The target is a DUF3219 domain-containing protein from Jeotgalicoccus.

Target sequence: MAMDIIVLDDLTLEVKELKRDEGEGTVYIEFDVASEDYHNLSEHLYKEEFLVRLPGSNNEEFNAKIINYSTSLDNLYEEDNVGEYHITLKEEK

Starting nanobody, numbered sequentially along the chain: EVQLVESGGRLVRTGGSLRLSCAASGRTSSTHSFGWFRQAPGKEREVVAAINSRGDSTWHADFVKGRFTISRDNAKNTVYLQMNSLKPEDTAVYYCAAMHGGLLYPLGPYWGQGTQVTVSS

Computed backbone of the complex, before any changes:
């Protein structure tokens, strides 16, 4: 899978995985976060709704809510100290 | 921390080419992803291209595909943006950003001060 970019409001994310299910109206993303940024990211993700933009897909825009997420901290003992976020967004209407 | 210095911006004519450079220093740049962003006066900053830490995966926004190419030389700790077929609409300040992990803007990235690209008719 090639790298992709997704924008949630003003937050630009480099994602390792981006999968859309148009039938369900969902977008699944995976991306890494440095441990020093976990708190700031969590504060941004507290919002109930986001304007999603896909600048690699004709700059498509839609509103969405996070309906599921999880994190993995398997890399805590590595030099980079990154965790992995898995987020599912549900398009509104 | 990572420090970034952009260079290479200048005045060019429509159809011309430029190569921008982003020199990284400080903590090792080999563990960071990089992105190029641009901001024209009165407009929001927008992502242009990105490259992962290994340099083996790149991304380009649709409005620059086929014209711009991001690359990196980890031995020189430098990230490049090759800009071809330039248009007046490409006039902006270009910024590079470095991120440990996948957050590029506005959380967590280190930023350079930018380099001005001006494309004349």
């Amino acid at each position: 899978m090639a790298m992709d970019i997704i924008v949630l409001d003003d937050l630009t994310l480099e994602v390792k995985e981006l999968k859309r299910d148009e039938g369900e109206g969902t977008v699944y993303i995976e991306f890494d976060v440095a441990s020093e940024d976990y708190h700031n990211l969590s504060e941004h993700l507290y919002k109930e709704e986001f304007l999603v933009r896909l600048p690699g897909s004709n700059n498509e825009e839609f509103n969405a809510k996070i309906i599921n997420y999880s994190t993995s901290l398997d890399n805590l003992y590595e030099e980079d100290n990154v965790g992995e976020y898995h987020i599912t967004l549900k398009e509104e209407k | 921390e990572v420090q970034l210095v952009e260079s290479g911006g200048r005045l060019v004519r429509t159809g011309g080419s430029l190569r921008l450079s982003c020199a990284a220093s400080g903590r090792t740049s080999s563990t960071h992803s990089f992105g190029w962003f641009r901001q024209a006066p009165g407009k929001e900053r927008e992502v242009v291209a990105a490259i992962n830490s290994r340099g083996d995966s790149t991304w380009h926004a649709d409005f620059v595909k086929g014209r711009f190419t991001i690359s990196r030389d980890n031995a020189k700790n430098t990230v490049y943006l090759q800009m071809n077929s330039l248009k007046p609409e490409d006039t902006a300040v270009y910024y590079c950003a470095a991120m440990h992990g996948g957050l590029l803007y506005p959380l967590g990235p280190y930023w350079g001060q930018g380099t001005q690209v001006t494309v004349s008719s």

All structures and binding outcomes here are computed predictions, not measurements.

Changing leucine 107 to glycine in the binder's CDR3 increases predicted affinity. The leucine rests against target Leu11, Asn40 and His44, whereas glycine makes no lasting contact. Other contacts shift, with binder His100 leaving target Ala34 for Glu36 and Asp37, so removing the side chain may let the loop settle more favorably. This design becomes the template, the basis for further changes.

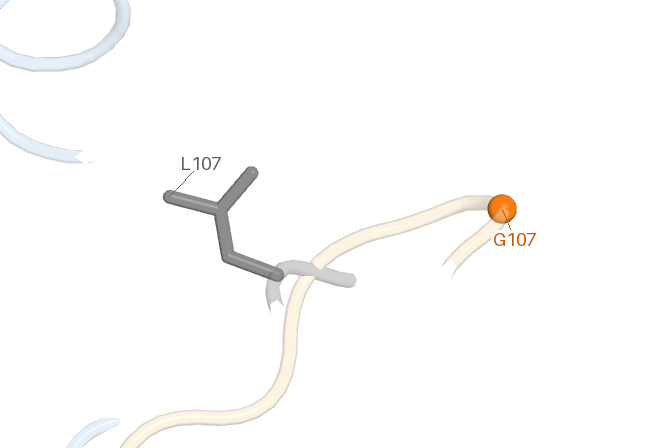
Leucine 107 to glycine, with the old binder overlaid on the new pose, the old side chain gray and the new residue orange; target residues, blue in close-ups, are too distant to appear. These views use one predicted model apiece and draw its polar contacts as dashes; the text counts only contacts that most of the models share.

Serine 57 to glutamate, in CDR2, leaves predicted affinity about the same. Serine only grazes target Met3, while glutamate hydrogen bonds to its backbone. The added bond brings no clear benefit, and the template keeps serine.

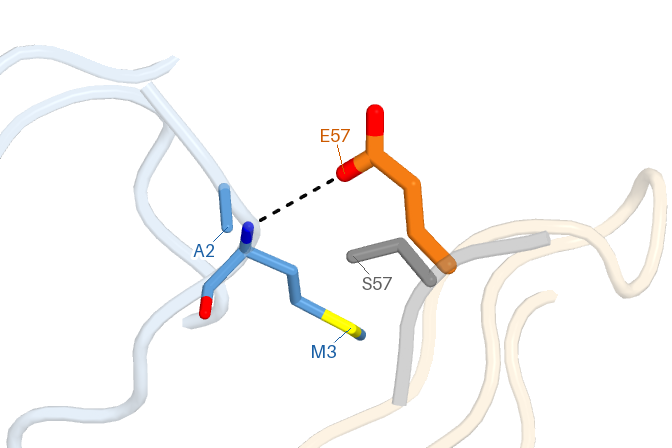
Serine 57 to glutamate, beside target Ala2 and Met3.

The next design combines serine 33 to glutamate in CDR1, tryptophan 59 to lysine in CDR2 and leucine 103 to tyrosine in CDR3. It is expected to be a far weaker binder and is dropped. No reliable bound structure emerges, so only the old contacts offer clues. Binder Ser33 hydrogen bonds to target Glu14, which could repel a glutamate. Binder Trp59 covers target Met3, Asp4, Ile5, Pro55 and Gly56, and Leu103 sits among the target's hydrophobic Leu13, Val33 and Leu41. Any of the three changes could be responsible.

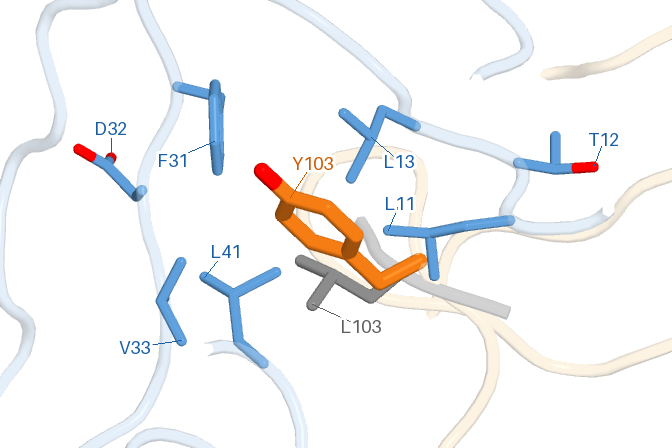
Leucine 103 to tyrosine, overlaid on the template's pose near target Leu13, Phe31, Val33 and Leu41.

With asparagine 52 to phenylalanine in CDR2, plus glycine 102 to arginine and leucine 103 to glutamine in CDR3, predicted affinity decreases sharply. Yet the new contacts look attractive: Phe52 packs against target Met3, Ile5 and Glu14, and Arg102 adds a salt bridge to target Asp32. Gln103, however, loses target Leu41 and brings a polar amide to a hydrophobic patch. That cost may outweigh the gains, though it is not tested alone. The template stays.

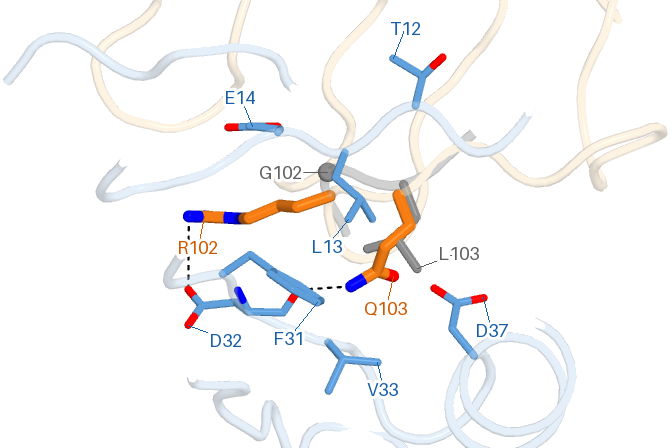
Leucine 103 to glutamine and glycine 102 to arginine, with target Leu13, Glu14, Asp32 and Val33.

Three CDR3 changes, histidine 100 to arginine, leucine 103 to valine and proline 106 to aspartate, together perform about as well as the template in silico. Arginine trades histidine's hydrogen bonds to target Glu36 and Asp37 for a salt bridge to Glu36. Valine keeps leucine's hydrophobic partners and adds target Phe31. Aspartate loses most of proline's contact with target Asp10, perhaps through charge repulsion. Gains and losses may cancel, and the design is not adopted.

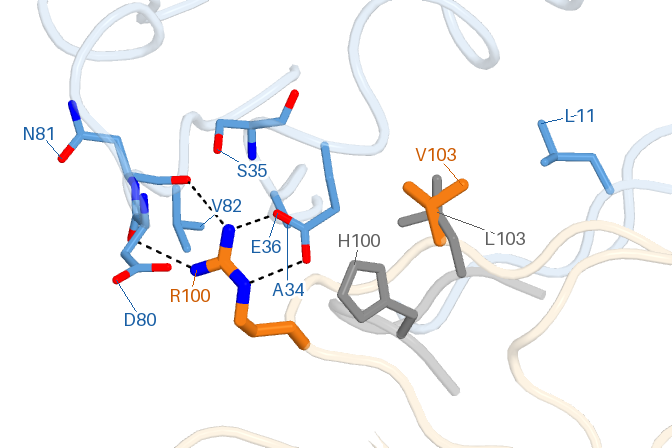
Leucine 103 to valine and histidine 100 to arginine, with target Leu11, Ala34, Glu36 and Asp80.

Combining tryptophan 59 to valine in CDR2 with glycine 101 to alanine and leucine 104 to phenylalanine in CDR3 gives a much poorer predicted binder. Valine still reaches target Met3, Asp4 and Ile5, but gives up Pro55, Gly56 and the hydrogen bond to Asp4. Ala101 adds packing against target Asp32 and Val33, and Phe104 against Thr12. Losing the broad indole ring is a plausible cause, although the bulkier CDR3 residues could also contribute. None is kept.

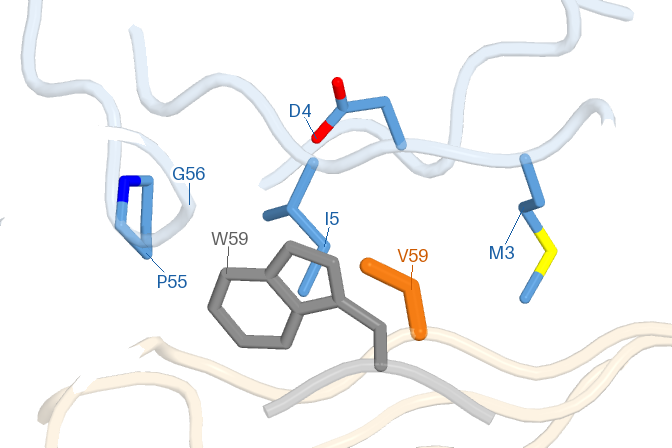
Tryptophan 59 to valine, with target Met3, Asp4, Ile5, Pro55 and Gly56.

Tyrosine 105 to asparagine, in CDR3, is expected to hurt binding. In the template, the tyrosine lies against target Leu11, Asn40 and His44, the surface that binder Leu107 covers in the starting design. Asparagine holds no persistent contact, probably because it is too small to span that surface. Tyrosine stays.

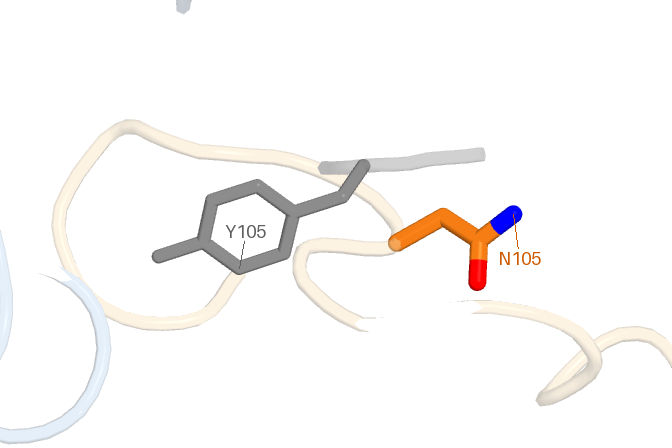
Tyrosine 105 to asparagine, with the old binder overlaid on the new pose and no target residue near enough to show.

A design with methionine 99 to phenylalanine, histidine 100 to arginine and leucine 103 to valine, all in CDR3, outperforms the template in silico. Phenylalanine packs against target Thr12 and Glu14, which methionine only brushes. Arginine forms salt bridges with both target Glu36 and Asp37, its positive charge suiting the acidic pair. Valine touches target Leu13 and Phe31, giving up Val33 and Leu41.

The earlier design with Arg100 and Val103 only matches the template, but it differs at both 99 and 106. The advantage here could therefore come from gaining Phe99, keeping Pro106, or both. All three changes join Gly107 in the new template.

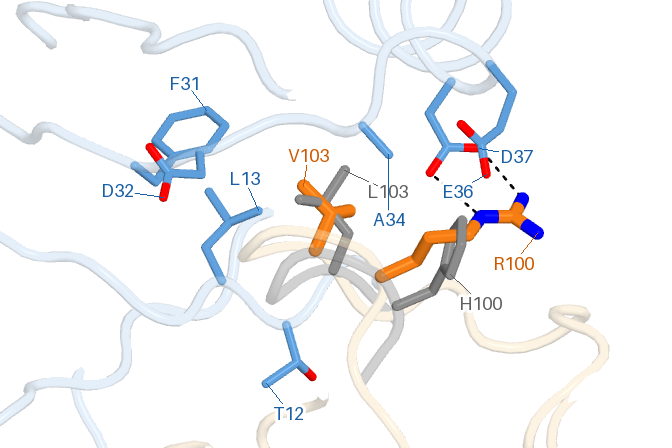
Leucine 103 to valine and histidine 100 to arginine, with target Leu13, Phe31, Glu36 and Asp37.

Predicted affinity holds steady with serine 33 to threonine in CDR1. Threonine preserves the hydroxyl and the hydrogen bond to target Glu14, and adds packing against that residue to little apparent effect. Serine is retained.

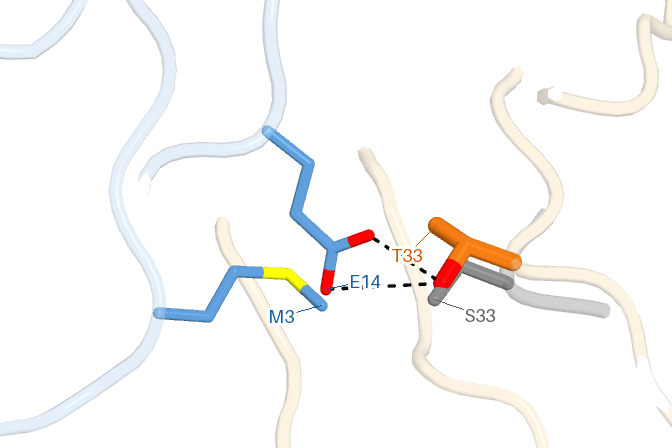
Serine 33 to threonine, with target Met3 and Glu14.

Tyrosine 105 to asparagine, now made on the updated template, underperforms in silico. This time asparagine hydrogen bonds to the backbone of target Asp10 and Thr12, but that apparently cannot replace the ring's packing against Leu11, Asp37, Asn40 and His44. Binder Ser33 also loses its bond to target Glu14. The change is discarded.

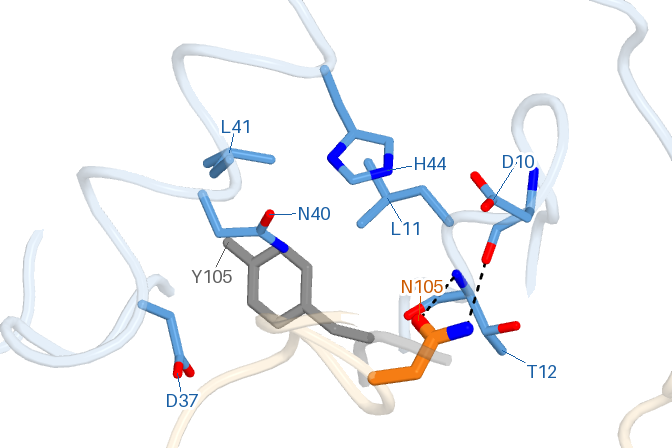
Tyrosine 105 to asparagine, with target Asp10, Leu11, Thr12, Asn40 and His44.

Threonine 58 to asparagine, in CDR2, gives a comparable predicted binder. Either side chain only skims target Met3, so there seems to be little to gain or lose. The template is unchanged.

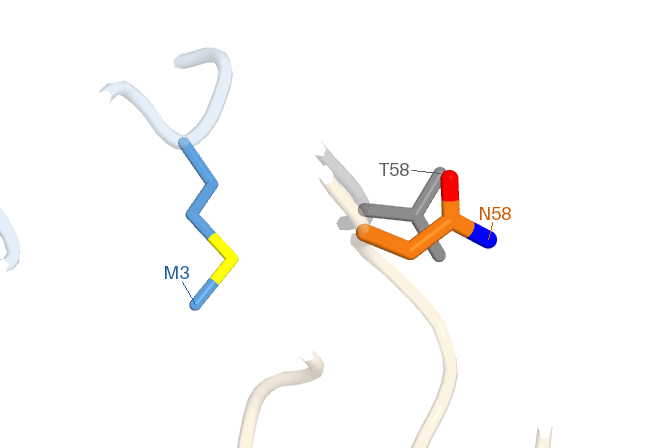
Threonine 58 to asparagine, beside target Met3.

Threonine 58 to isoleucine is expected to make little difference. The hydrophobic side chain engages target Met3 no more than the polar ones do, and a new contact between binder Val47 and target Ile5 brings no evident advantage. Threonine stays.

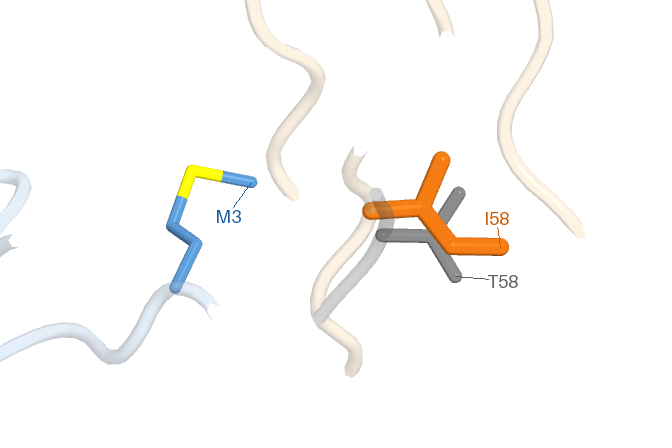
Threonine 58 to isoleucine, beside target Met3.

Changing tyrosine 105 to histidine in CDR3 greatly decreases predicted affinity. Although aromatic, histidine makes only glancing contact with target Leu11 and Thr12, and loses tyrosine's packing against Asp37, Asn40 and His44. Binder Ser33, Val47 and Ala50 lose contacts too. A smaller, more polar ring seems insufficient, though the contacts don't explain why the drop is larger than with asparagine. The template keeps tyrosine.

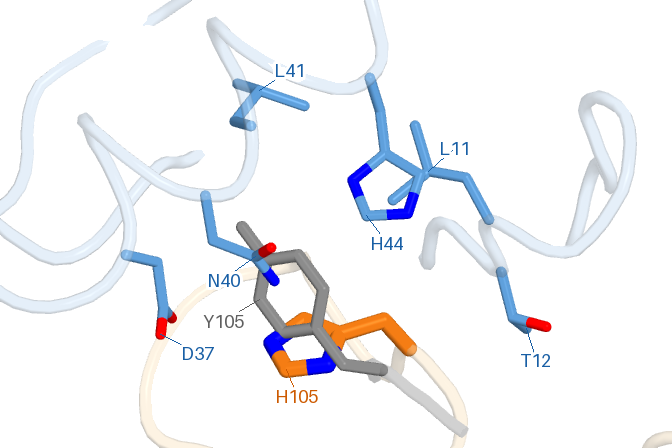
Tyrosine 105 to histidine, with target Leu11, Thr12, Asp37, Asn40 and His44.

Isoleucine 51 to valine, in CDR2, is on a par with the template in silico and is not carried forward. Both residues have only marginal contact with target Met3, which may be why trimming one carbon matters so little.

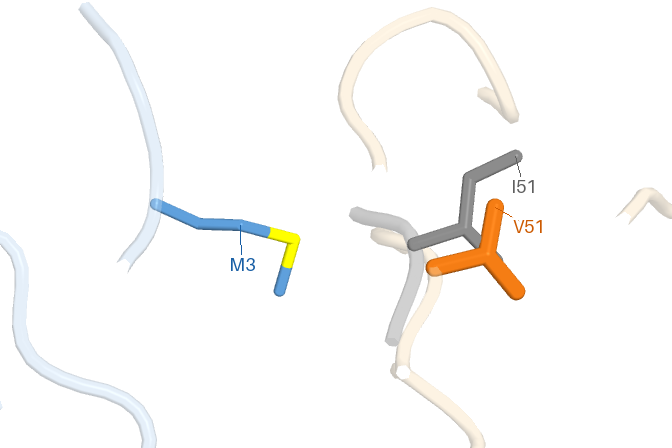
Isoleucine 51 to valine, beside target Met3.

Together, serine 33 to arginine in CDR1, isoleucine 51 to tyrosine in CDR2 and arginine 100 to tyrosine in CDR3 are expected to hurt binding severely. Arg33 replaces a hydrogen bond to target Glu14 with a salt bridge, and Tyr51 remains peripheral. Tyr100 keeps target Ala34 but loses the salt bridges to Glu36 and Asp37. That lost charge pairing is a likely contributor, though added bulk at 33 or 51 may also disturb the fit, since binder Ala50 and Ser57 lose contacts. The template stands.

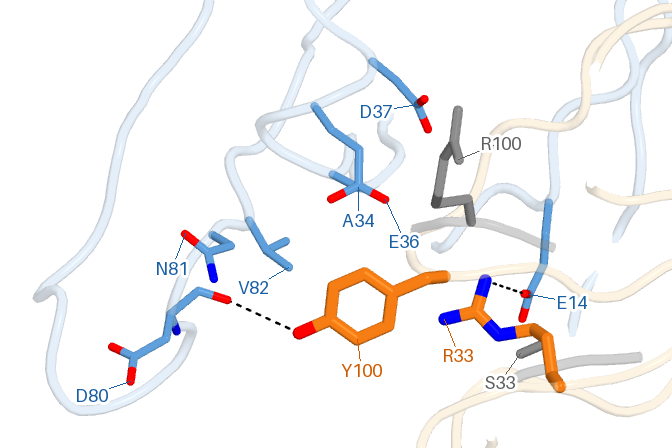
Arginine 100 to tyrosine and serine 33 to arginine, with target Glu14, Ala34, Glu36 and Asp37.

With serine 57 to valine in CDR2, predicted affinity is essentially unchanged. Serine's hydrogen bond to the backbone of target Met3 gives way to packing against Ala2 and Met3, apparently an even trade. Serine remains.

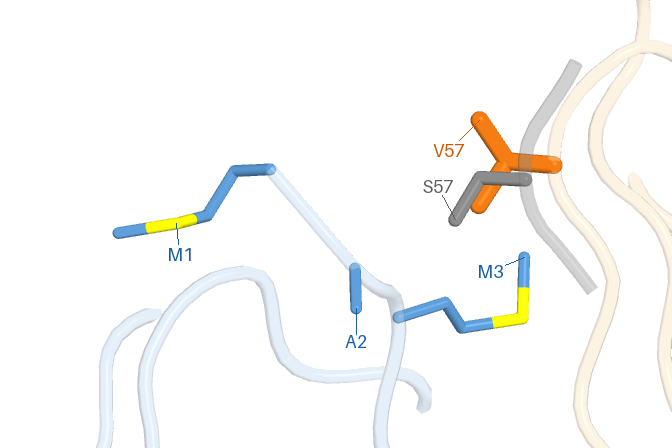
Serine 57 to valine, with target Met1, Ala2 and Met3.

The best design overall carries leucine 107 to glycine, methionine 99 to phenylalanine, histidine 100 to arginine and leucine 103 to valine. It is expected to be a much stronger binder than the starting nanobody, and its interface is modelled with confidence.

Final sequence: EVQLVESGGRLVRTGGSLRLSCAASGRTSSTHSFGWFRQAPGKEREVVAAINSRGDSTWHADFVKGRFTISRDNAKNTVYLQMNSLKPEDTAVYYCAAFRGGVLYPGGPYWGQGTQVTVSS

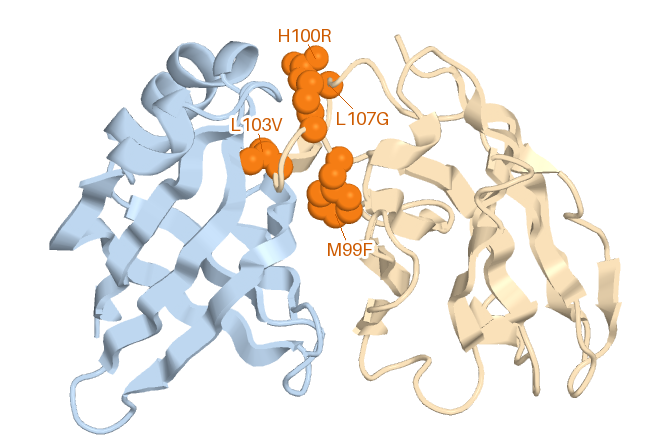
The final complex, with the target pale blue, the binder pale orange and side chains that differ from the start as orange spheres.

Against this target, the predictions favor a CDR3 that pairs its backbone with the target's strands: binder Gly102 with target Glu14 and Asp32, and binder Leu104 with target Thr12. The clearest side-chain preferences, each tested alone, are tyrosine at 105, covering target Leu11, Asp37, Asn40 and His44, and glycine over leucine at 107. Favored as a group are phenylalanine at 99, a positive arginine at 100 facing target Glu36 and Asp37, and an aliphatic residue at 103 against target Leu13 and Phe31.

Outside CDR3, the predictions support keeping the binder's broad Trp59 and a small hydroxyl side chain at 33, though the evidence against alternatives comes from combined changes. Binder positions 51, 57 and 58 tolerate the single changes tried, without predicted gain. Avoid smaller polar residues at 105, and be wary of shrinking 59, making 103 polar or removing the charge at 100, even when the same design gains contacts elsewhere.